Designing a nanobody against a type IV Mrr domain-containing restriction endonuclease protein

The starting design is a nanobody with this sequence: EVQLAESGGGLVEPGGSLRLSCAASGRSGPIFNMGWGRQAPGKQRELVATISYSGRKYYVDSVKGRFTISRDNAKNTVYLQMNSLKPEDTAVYYCNAFYAERPLGFKDSWGQGTQVTVSS

Its target is a type IV Mrr domain-containing restriction endonuclease protein: MEKGRNFRNTASFGKRQEYVVIAELLRRGFDVYQTLVDDQGIDCIIRQERGGELRYLDIQIKARSKECSSKDVGRFAAMNIIDPRPNYFFIFYSEQTNTYWVVPSEDLVKLAYRNKTGKKRVDTASISAMLEQMAQ

Here is the predicted structure of the unmutated complex.
């Protein structure tokens, strides 16, 4: 009963959805720069000009493929929040519902608890509750 | 589309004080940052102060220690307390709101402006 070998795993579906979010930002006319290395929690940077001043938005994307079989279709993995700041945003995307949430890092960190290594962590349940309360 | 209504501008002597207010309407979701920019005659608009939804504040160096920004999230209103005013503070002051655009994006809205004049 072995079909063909599946060369992609669940993590690669999440990566594909990051590209979907970036493509949508580009379609909407945002000036987007993708990072080569993601060890700083930044998947892309949006450059803007407002009032004669350049502004850079640091973006971390959390995406969920519709091919996930979880009963909680809006559920996102727990995460650590490192260096919350005014121009640092999380974009949550659910492919199943085609829904985007834009969350400032400074608001997300309010849901955090300190784990045993002292890092600020937001669990899956807290993320889900927050996204449910946000206007669509 | 966010609508911004500024008030509190006027004529004041050097060393005086003014308090600007700006109420935002037309949106049910949170506004990430609110703030103030100013534009003097013949100059480009410059950002003066911003305040995040969580209350984190930023000021341009020329106003630090003299201006205080605050916000009331329940009223979607931002305030700028301007003390020790100088003639170089003379400008039109514009309210700014920075927020998420549905279904995905970021948008800045600016108000119509309120005149602040500091003269002897």
């Amino acid at each position: 009963m072995e079909k063909g070998r599946n060369f992609r795993n669940t993590a690669s579906f999440g990566k594909r959805q990051e590209y979907v979010v970036i493509a949508e930002l580009l379609r909407r006319g945002f000036d987007v720069y993708q990072t080569l290395v993601d060890d700083q929690g930044i998947d892309c940077i949006i450059r803007q000009e407002r009032g004669g001043e350049l502004r850079y938005l640091d973006i971390q994307i959390k995406a969920r493929s519709k091919e996930c079989s979880s009963k909680d279709v809006g559920r996102f993995a727990a995460m650590n929040i490192i260096d919350p700041r005014p121009n640092y945003f999380f974009i949550f995307y659910s492919e199943q519902t085609n829904t985007y949430w834009v969350v400032p890092s400074e608001d997300l960190v309010k849901l955090a608890y300190r784990n045993k290594t002292g890092k600020k962590r937001v669990d899956t349940a807290s993320i889900s509750a927050m996204l449910e309360q946000m206007a669509q | 589309e966010v609508q911004l209504a500024e008030s509190g501008g006027g004529l004041v002597e050097p060393g005086g004080s003014l308090r600007l207010s700006c109420a935002a309407s037309g949106r049910s979701g949170p506004i990430f940052n609110m703030g103030w920019g100013r534009q003097a005659p013949g100059k480009q608009r410059e950002l003066v102060a911003t305040i995040s939804y969580s209350g984190r504040k930023y000021y341009v160096d020329s106003v630090k220690g003299r201006f205080t920004i605050s916000r009331d999230n329940a009223k979607n209103t931002v305030y700028l307390q301007m003390n020790s005013l100088k003639p170089e503070d003379t400008a039109v002051y514009y309210c700014n709101a920075f927020y998420a655009e549905r279904p995905l994006g970021f948008k800045d809205s600016w108000g119509q402006g309120t005149q602040v004049t500091v003269s002897s």

Every structure and binding change here is computed, not observed, and numbering is sequential along each chain.

The binder's CDR3 lays F98, L104 and F106 across a largely hydrophobic surface of target strands and an adjoining helix, with CDR1's F32 alongside. Binder R56 forms a salt bridge with target E106, as does binder D108 with target R55. Each candidate makes changes to the binder in the incumbent, the best design so far.

In CDR3, R102 grazes target A135 and Q136, and P103 rests against target R28. Which is predicted to bind more strongly, R102G/P103S or the incumbent? The incumbent, by far. The candidate cannot be placed reliably, perhaps because adding glycine and removing proline loosens the loop.

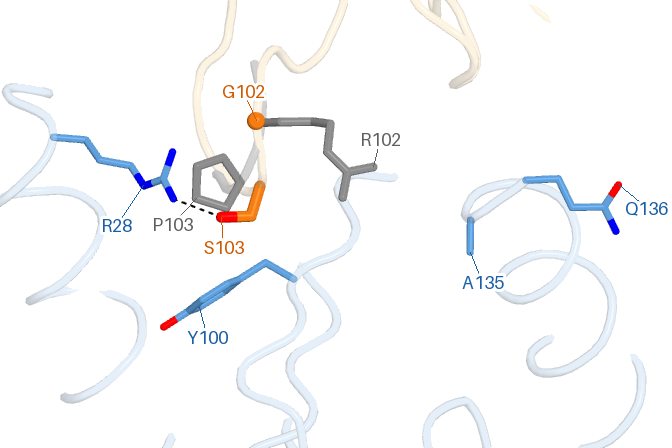
R102G/P103S near target R28, Y100, A135 and Q136, with old side chains gray, new ones orange and target residues blue. Throughout, dashed lines are the polar contacts of just the one model drawn; the text follows the consensus of the predictions, so the two can differ.

CDR1's N33 brushes target N87, and CDR2's S52 hydrogen-bonds to target E106. Would N33E/S52Y be expected to bind less well? No, far better, and it becomes the incumbent. E33 forms salt bridges with target R50 and R55, while Y52 lies against target P86. Binder N96 gains a hydrogen bond to R50 and binder F98 reaches target Q48, though binder D108 loses its bridge to R55. Charge pairing and ring-on-proline packing could both contribute.

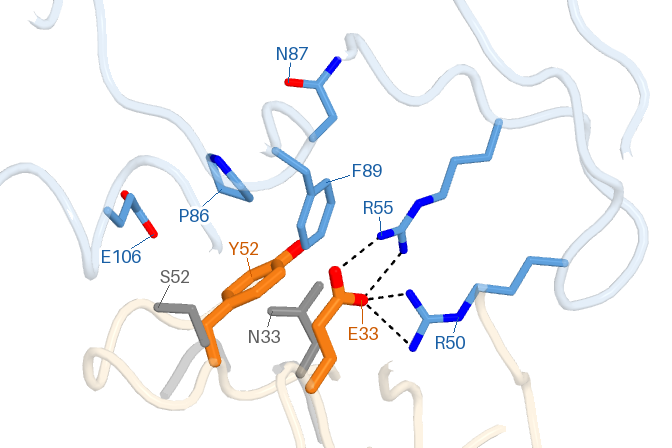
N33E/S52Y near target R50, R55, P86 and E106.

In CDR3, E101 skims target F30, R102 skims target R28, and L104 nestles among target E24, L25, I91 and Y100. After E101R/R102G/L104I, is modelled binding more or less avid? Much less. Neither R101 nor G102 holds a contact, I104 trades E24 for R28, and binder A100 leaves target V102. The loop may sit differently, but no single change can be blamed.

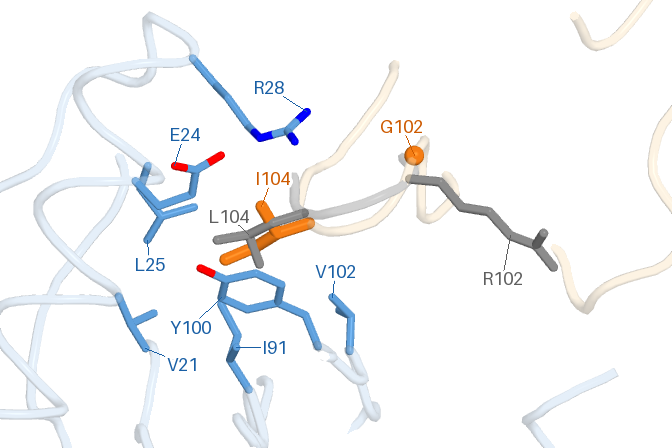
R102G and L104I near target E24, L25, R28 and Y100.

Binder Y52 leans on target P86, and CDR3's A100 on target V102. Would Y52I/A100P hurt the predicted grip? Yes, badly. I52 meets target E106 instead, P100 finds no lasting partner, and binder S54 loses its hydrogen bond to E106. A hydrocarbon side chain probably suits that acid poorly, and proline may distort CDR3.

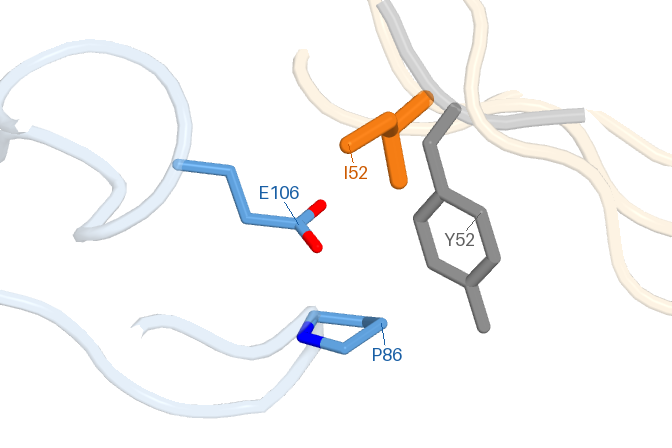
Y52I near target P86 and E106.

CDR2's T50 hardly reaches target R50, while binder F98 presses against target Q48, R55, L57 and F89. How does T50Q/F98Q compare in computed binding? It is far weaker, with no dependable placement. Polar glutamine is likely a poor substitute for a ring beside leucine and phenylalanine, though T50Q may also matter.

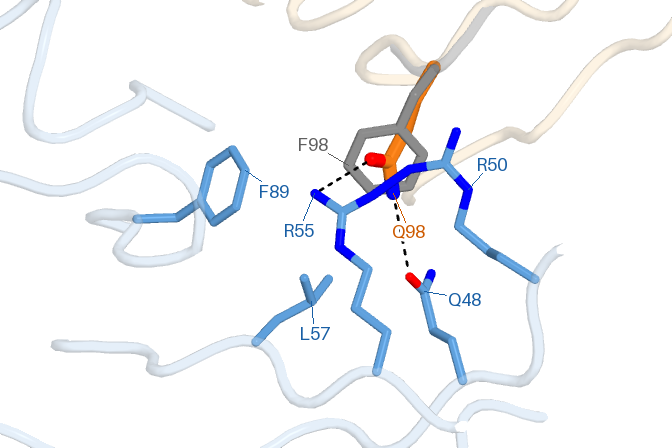
F98Q near target Q48, R55, L57 and F89.

Binder F32 covers target F89, V102 and P104; binder L104 fills its pocket by target L25 and I91; and binder G105 just meets target L25, F30 and V102. Which ranks higher for predicted binding, F32I/L104I/G105W or the incumbent? The incumbent, by a wide margin. The candidate's position is unresolved. Tryptophan may not fit where glycine sat, and either isoleucine could spoil the packing.

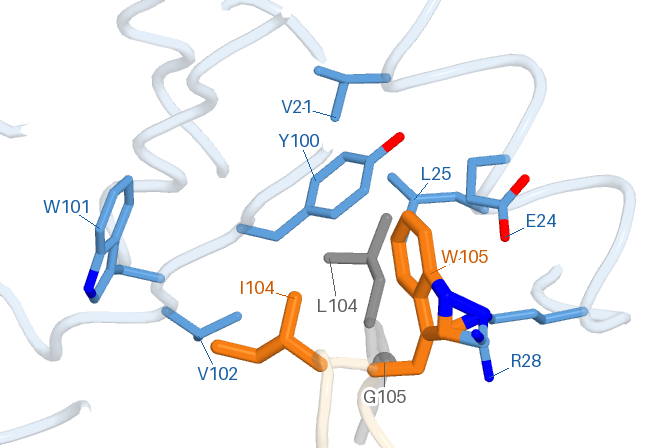
L104I and G105W near target L25, Y100 and V102.

F32T/R102I replaces the binder's ring over target F89, V102 and P104 and its arginine grazing target R28. Should it be expected to bind less well? Yes, much less well. No trustworthy arrangement emerges. Both candidates lacking F32 fare this way, suggesting that the patch favors a large ring, although neither isolates it.

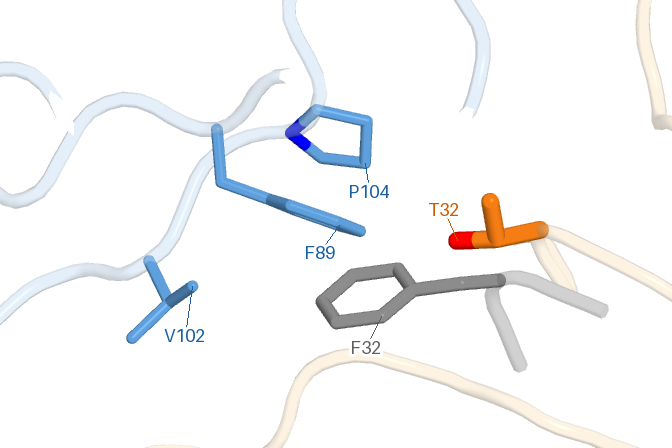
F32T near target F89, V102 and P104.

Binder F98 contacts target Q48, R55, L57 and F89, and binder D108 now pairs with target R50. After F98Y/D108S, does predicted avidity rise or fall? It falls. Y98 hydrogen-bonds to Q48 and touches R50 and R55, but leaves L57 and F89. S108 only brushes R50, and binder L47 loses that arginine. The hydroxyl may draw the ring off its hydrophobic seat, while serine gives up a charge pair.

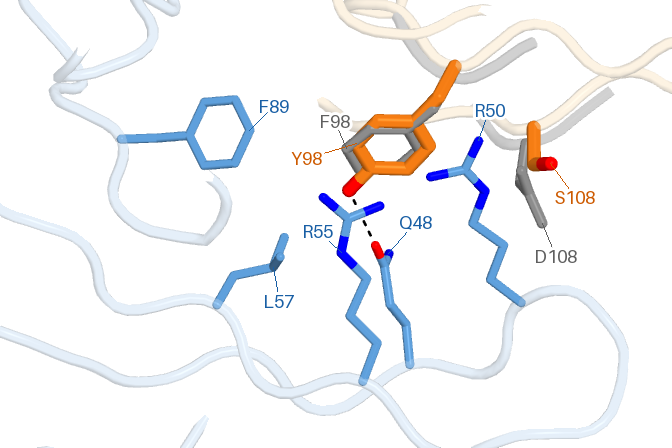
F98Y/D108S near target Q48, R50, R55, L57 and F89.

Binder E33 bridges target R50 and R55. In CDR2, Y53 skims target D107, and R56 lies on target P86 while pairing with target E106. Would E33D/Y53T/R56S hurt the modelled grip? No, it improves it, and all three changes carry forward. D33 keeps R50, binder D108 regains R55, and T53 hydrogen-bonds to D107. S56 makes only glancing contact, and binder F98 and A100 lose target Q48 and V102, respectively. The new polar pairings may outweigh those losses.

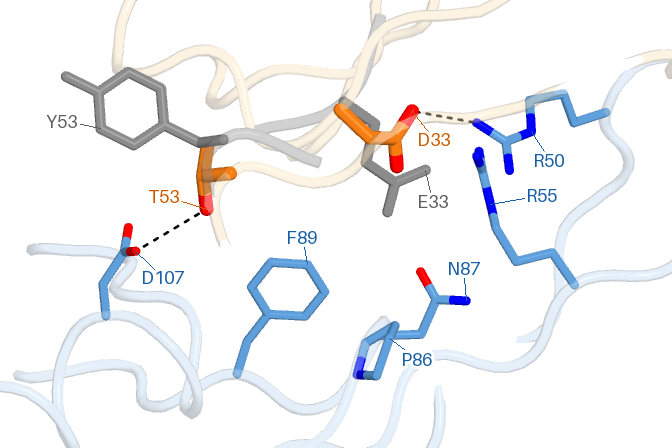
E33D and Y53T near target R50, R55 and D107.

In CDR2, S56 lightly touches target P86 and E106, and Y58 has no stable partner. How is S56Y/Y58N predicted to bind? About as the incumbent does, so the incumbent stays. Y56 settles against P86 and N58 remains unengaged, suggesting that extra packing here adds little.

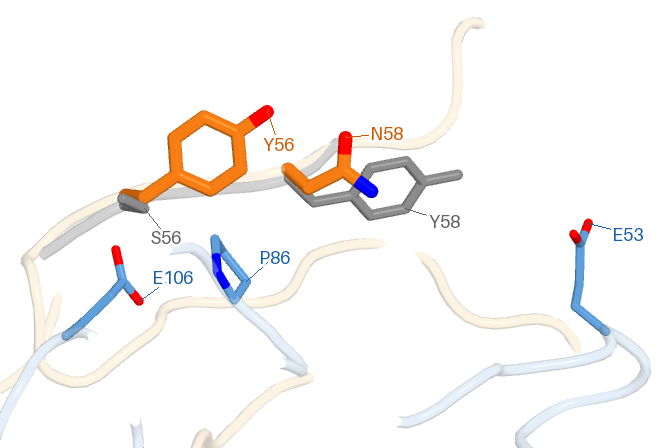
S56Y/Y58N near target E53, P86 and E106.

Binder S54 hydrogen-bonds to target E106, while binder D108 lies against target R50 and pairs with R55. Which has the stronger computed binding, S54Y/D108W or the incumbent? The incumbent, by a long way. Y54 touches target E106 and K110, and W108 touches both arginines. Binder D33 picks up R55, and binder F106's backbone hydrogen-bonds to target Q48. These gains apparently cannot replace the original hydrogen bond and salt bridge.

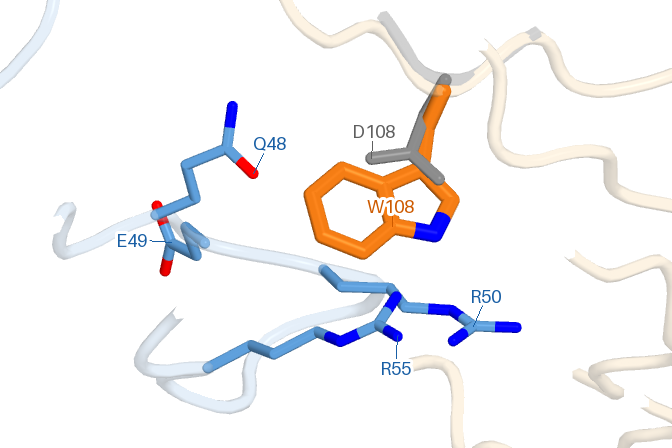
D108W near target Q48, R50 and R55.

CDR1's S28 makes no lasting contact, while binder L104 sits among target E24, L25, I91 and Y100. Would S28T/L104I bind less well in the model? Yes, plainly less well. T28 also stays clear of the target, and I104 keeps its neighbors except E24. Isoleucine is the likelier cause, since branching near the backbone may fit this pocket less well.

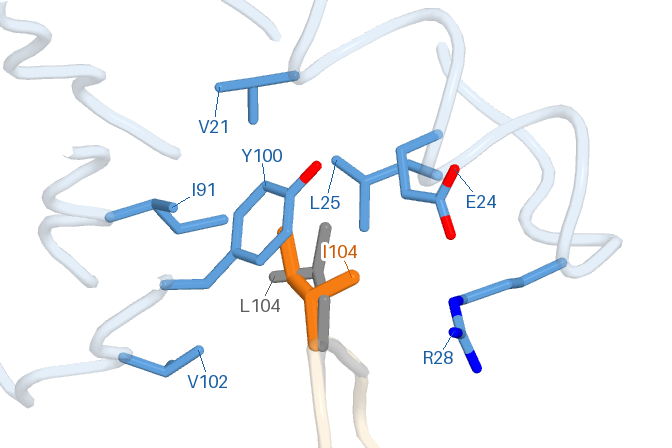
L104I near target E24, L25, I91 and Y100.

Binder Y52 rests on target P86, and binder L104 occupies the pocket at target E24, L25, I91 and Y100. After Y52T/L104E, is binding predicted to be more or less avid? Far less, and no convincing complex forms. Glutamate would put a charge among hydrophobic groups and beside E24, while threonine removes the ring from P86.

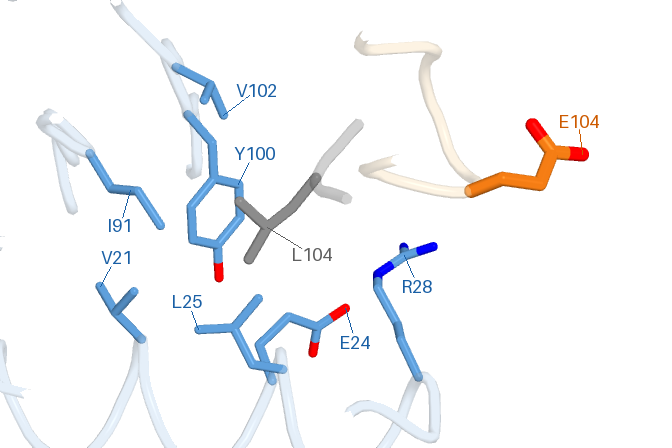
L104E laid onto the earlier design's pose, near target E24, L25, I91 and Y100.

Binder E101 grazes target F30, binder P103 leans on target R28, and binder L104 sits in its pocket. Would E101R/P103S/L104I hurt the expected grip? Yes, severely. R101 holds nothing and S103 makes only faint contacts, yet I104 keeps all of leucine's partners and adds R28, including a backbone hydrogen bond. The contacts do not readily explain so large a drop; altered loop shape might.

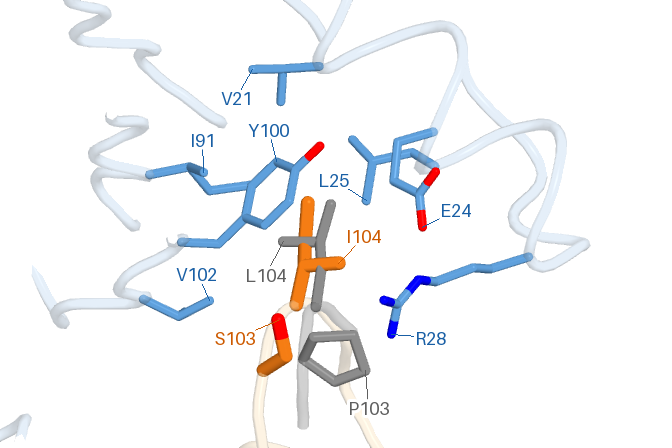
P103S and L104I near target E24, R28, Y100 and V102.

Binder S56 brushes target P86 and E106, binder E101 brushes target F30, and binder L104 lies by target E24, L25, I91 and Y100. How does S56W/E101V/L104E compare in predicted binding? It is far weaker, and its placement is uncertain. A buried charge at 104 is again a plausible cause, though the other changes may contribute.

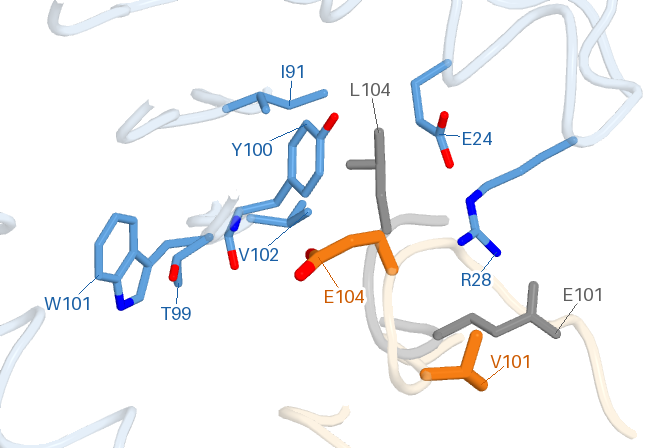
E101V and L104E laid onto the earlier design's pose, near target E24, R28, I91 and Y100.

The best design carries N33D/S52Y/Y53T/R56S relative to the start, and is predicted to bind far better, with a confidently modelled interface. Its sequence is: EVQLAESGGGLVEPGGSLRLSCAASGRSGPIFDMGWGRQAPGKQRELVATIYTSGSKYYVDSVKGRFTISRDNAKNTVYLQMNSLKPEDTAVYYCNAFYAERPLGFKDSWGQGTQVTVSS

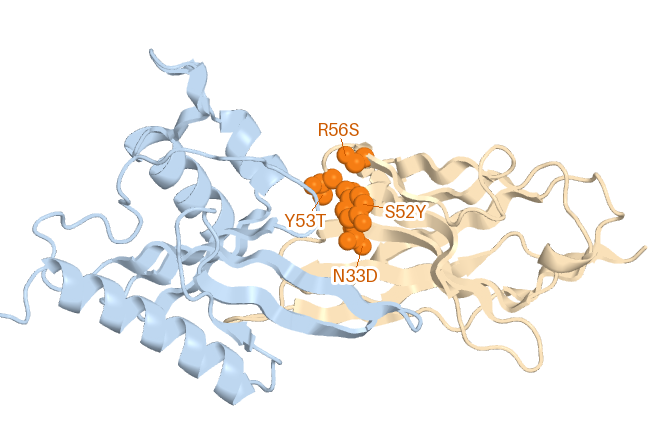
The final complex, target pale blue and binder pale orange, with side chains that differ from the start as orange spheres.

The predictions favor a hydrophobic center with well-matched polar edges. Binder F32 and F98 supply rings around target F89, as does binder F106, which was never varied. Binder L104 fills the pocket by target L25, I91 and Y100, with binder P103 against target R28. At the edges, target R50 and R55 favor acids at binder 33 and 108, target P86 suits tyrosine at binder 52, and target E106 and D107 suit small hydroxyl side chains at binder 54 and 53. Binder 56 appears more tolerant.

Although every candidate combines changes, the predictions argue against isoleucine or glutamate at binder 104, replacing the central phenylalanines, loosening or crowding CDR3, and trading the polar pairings at binder 54 and 108 for bulk.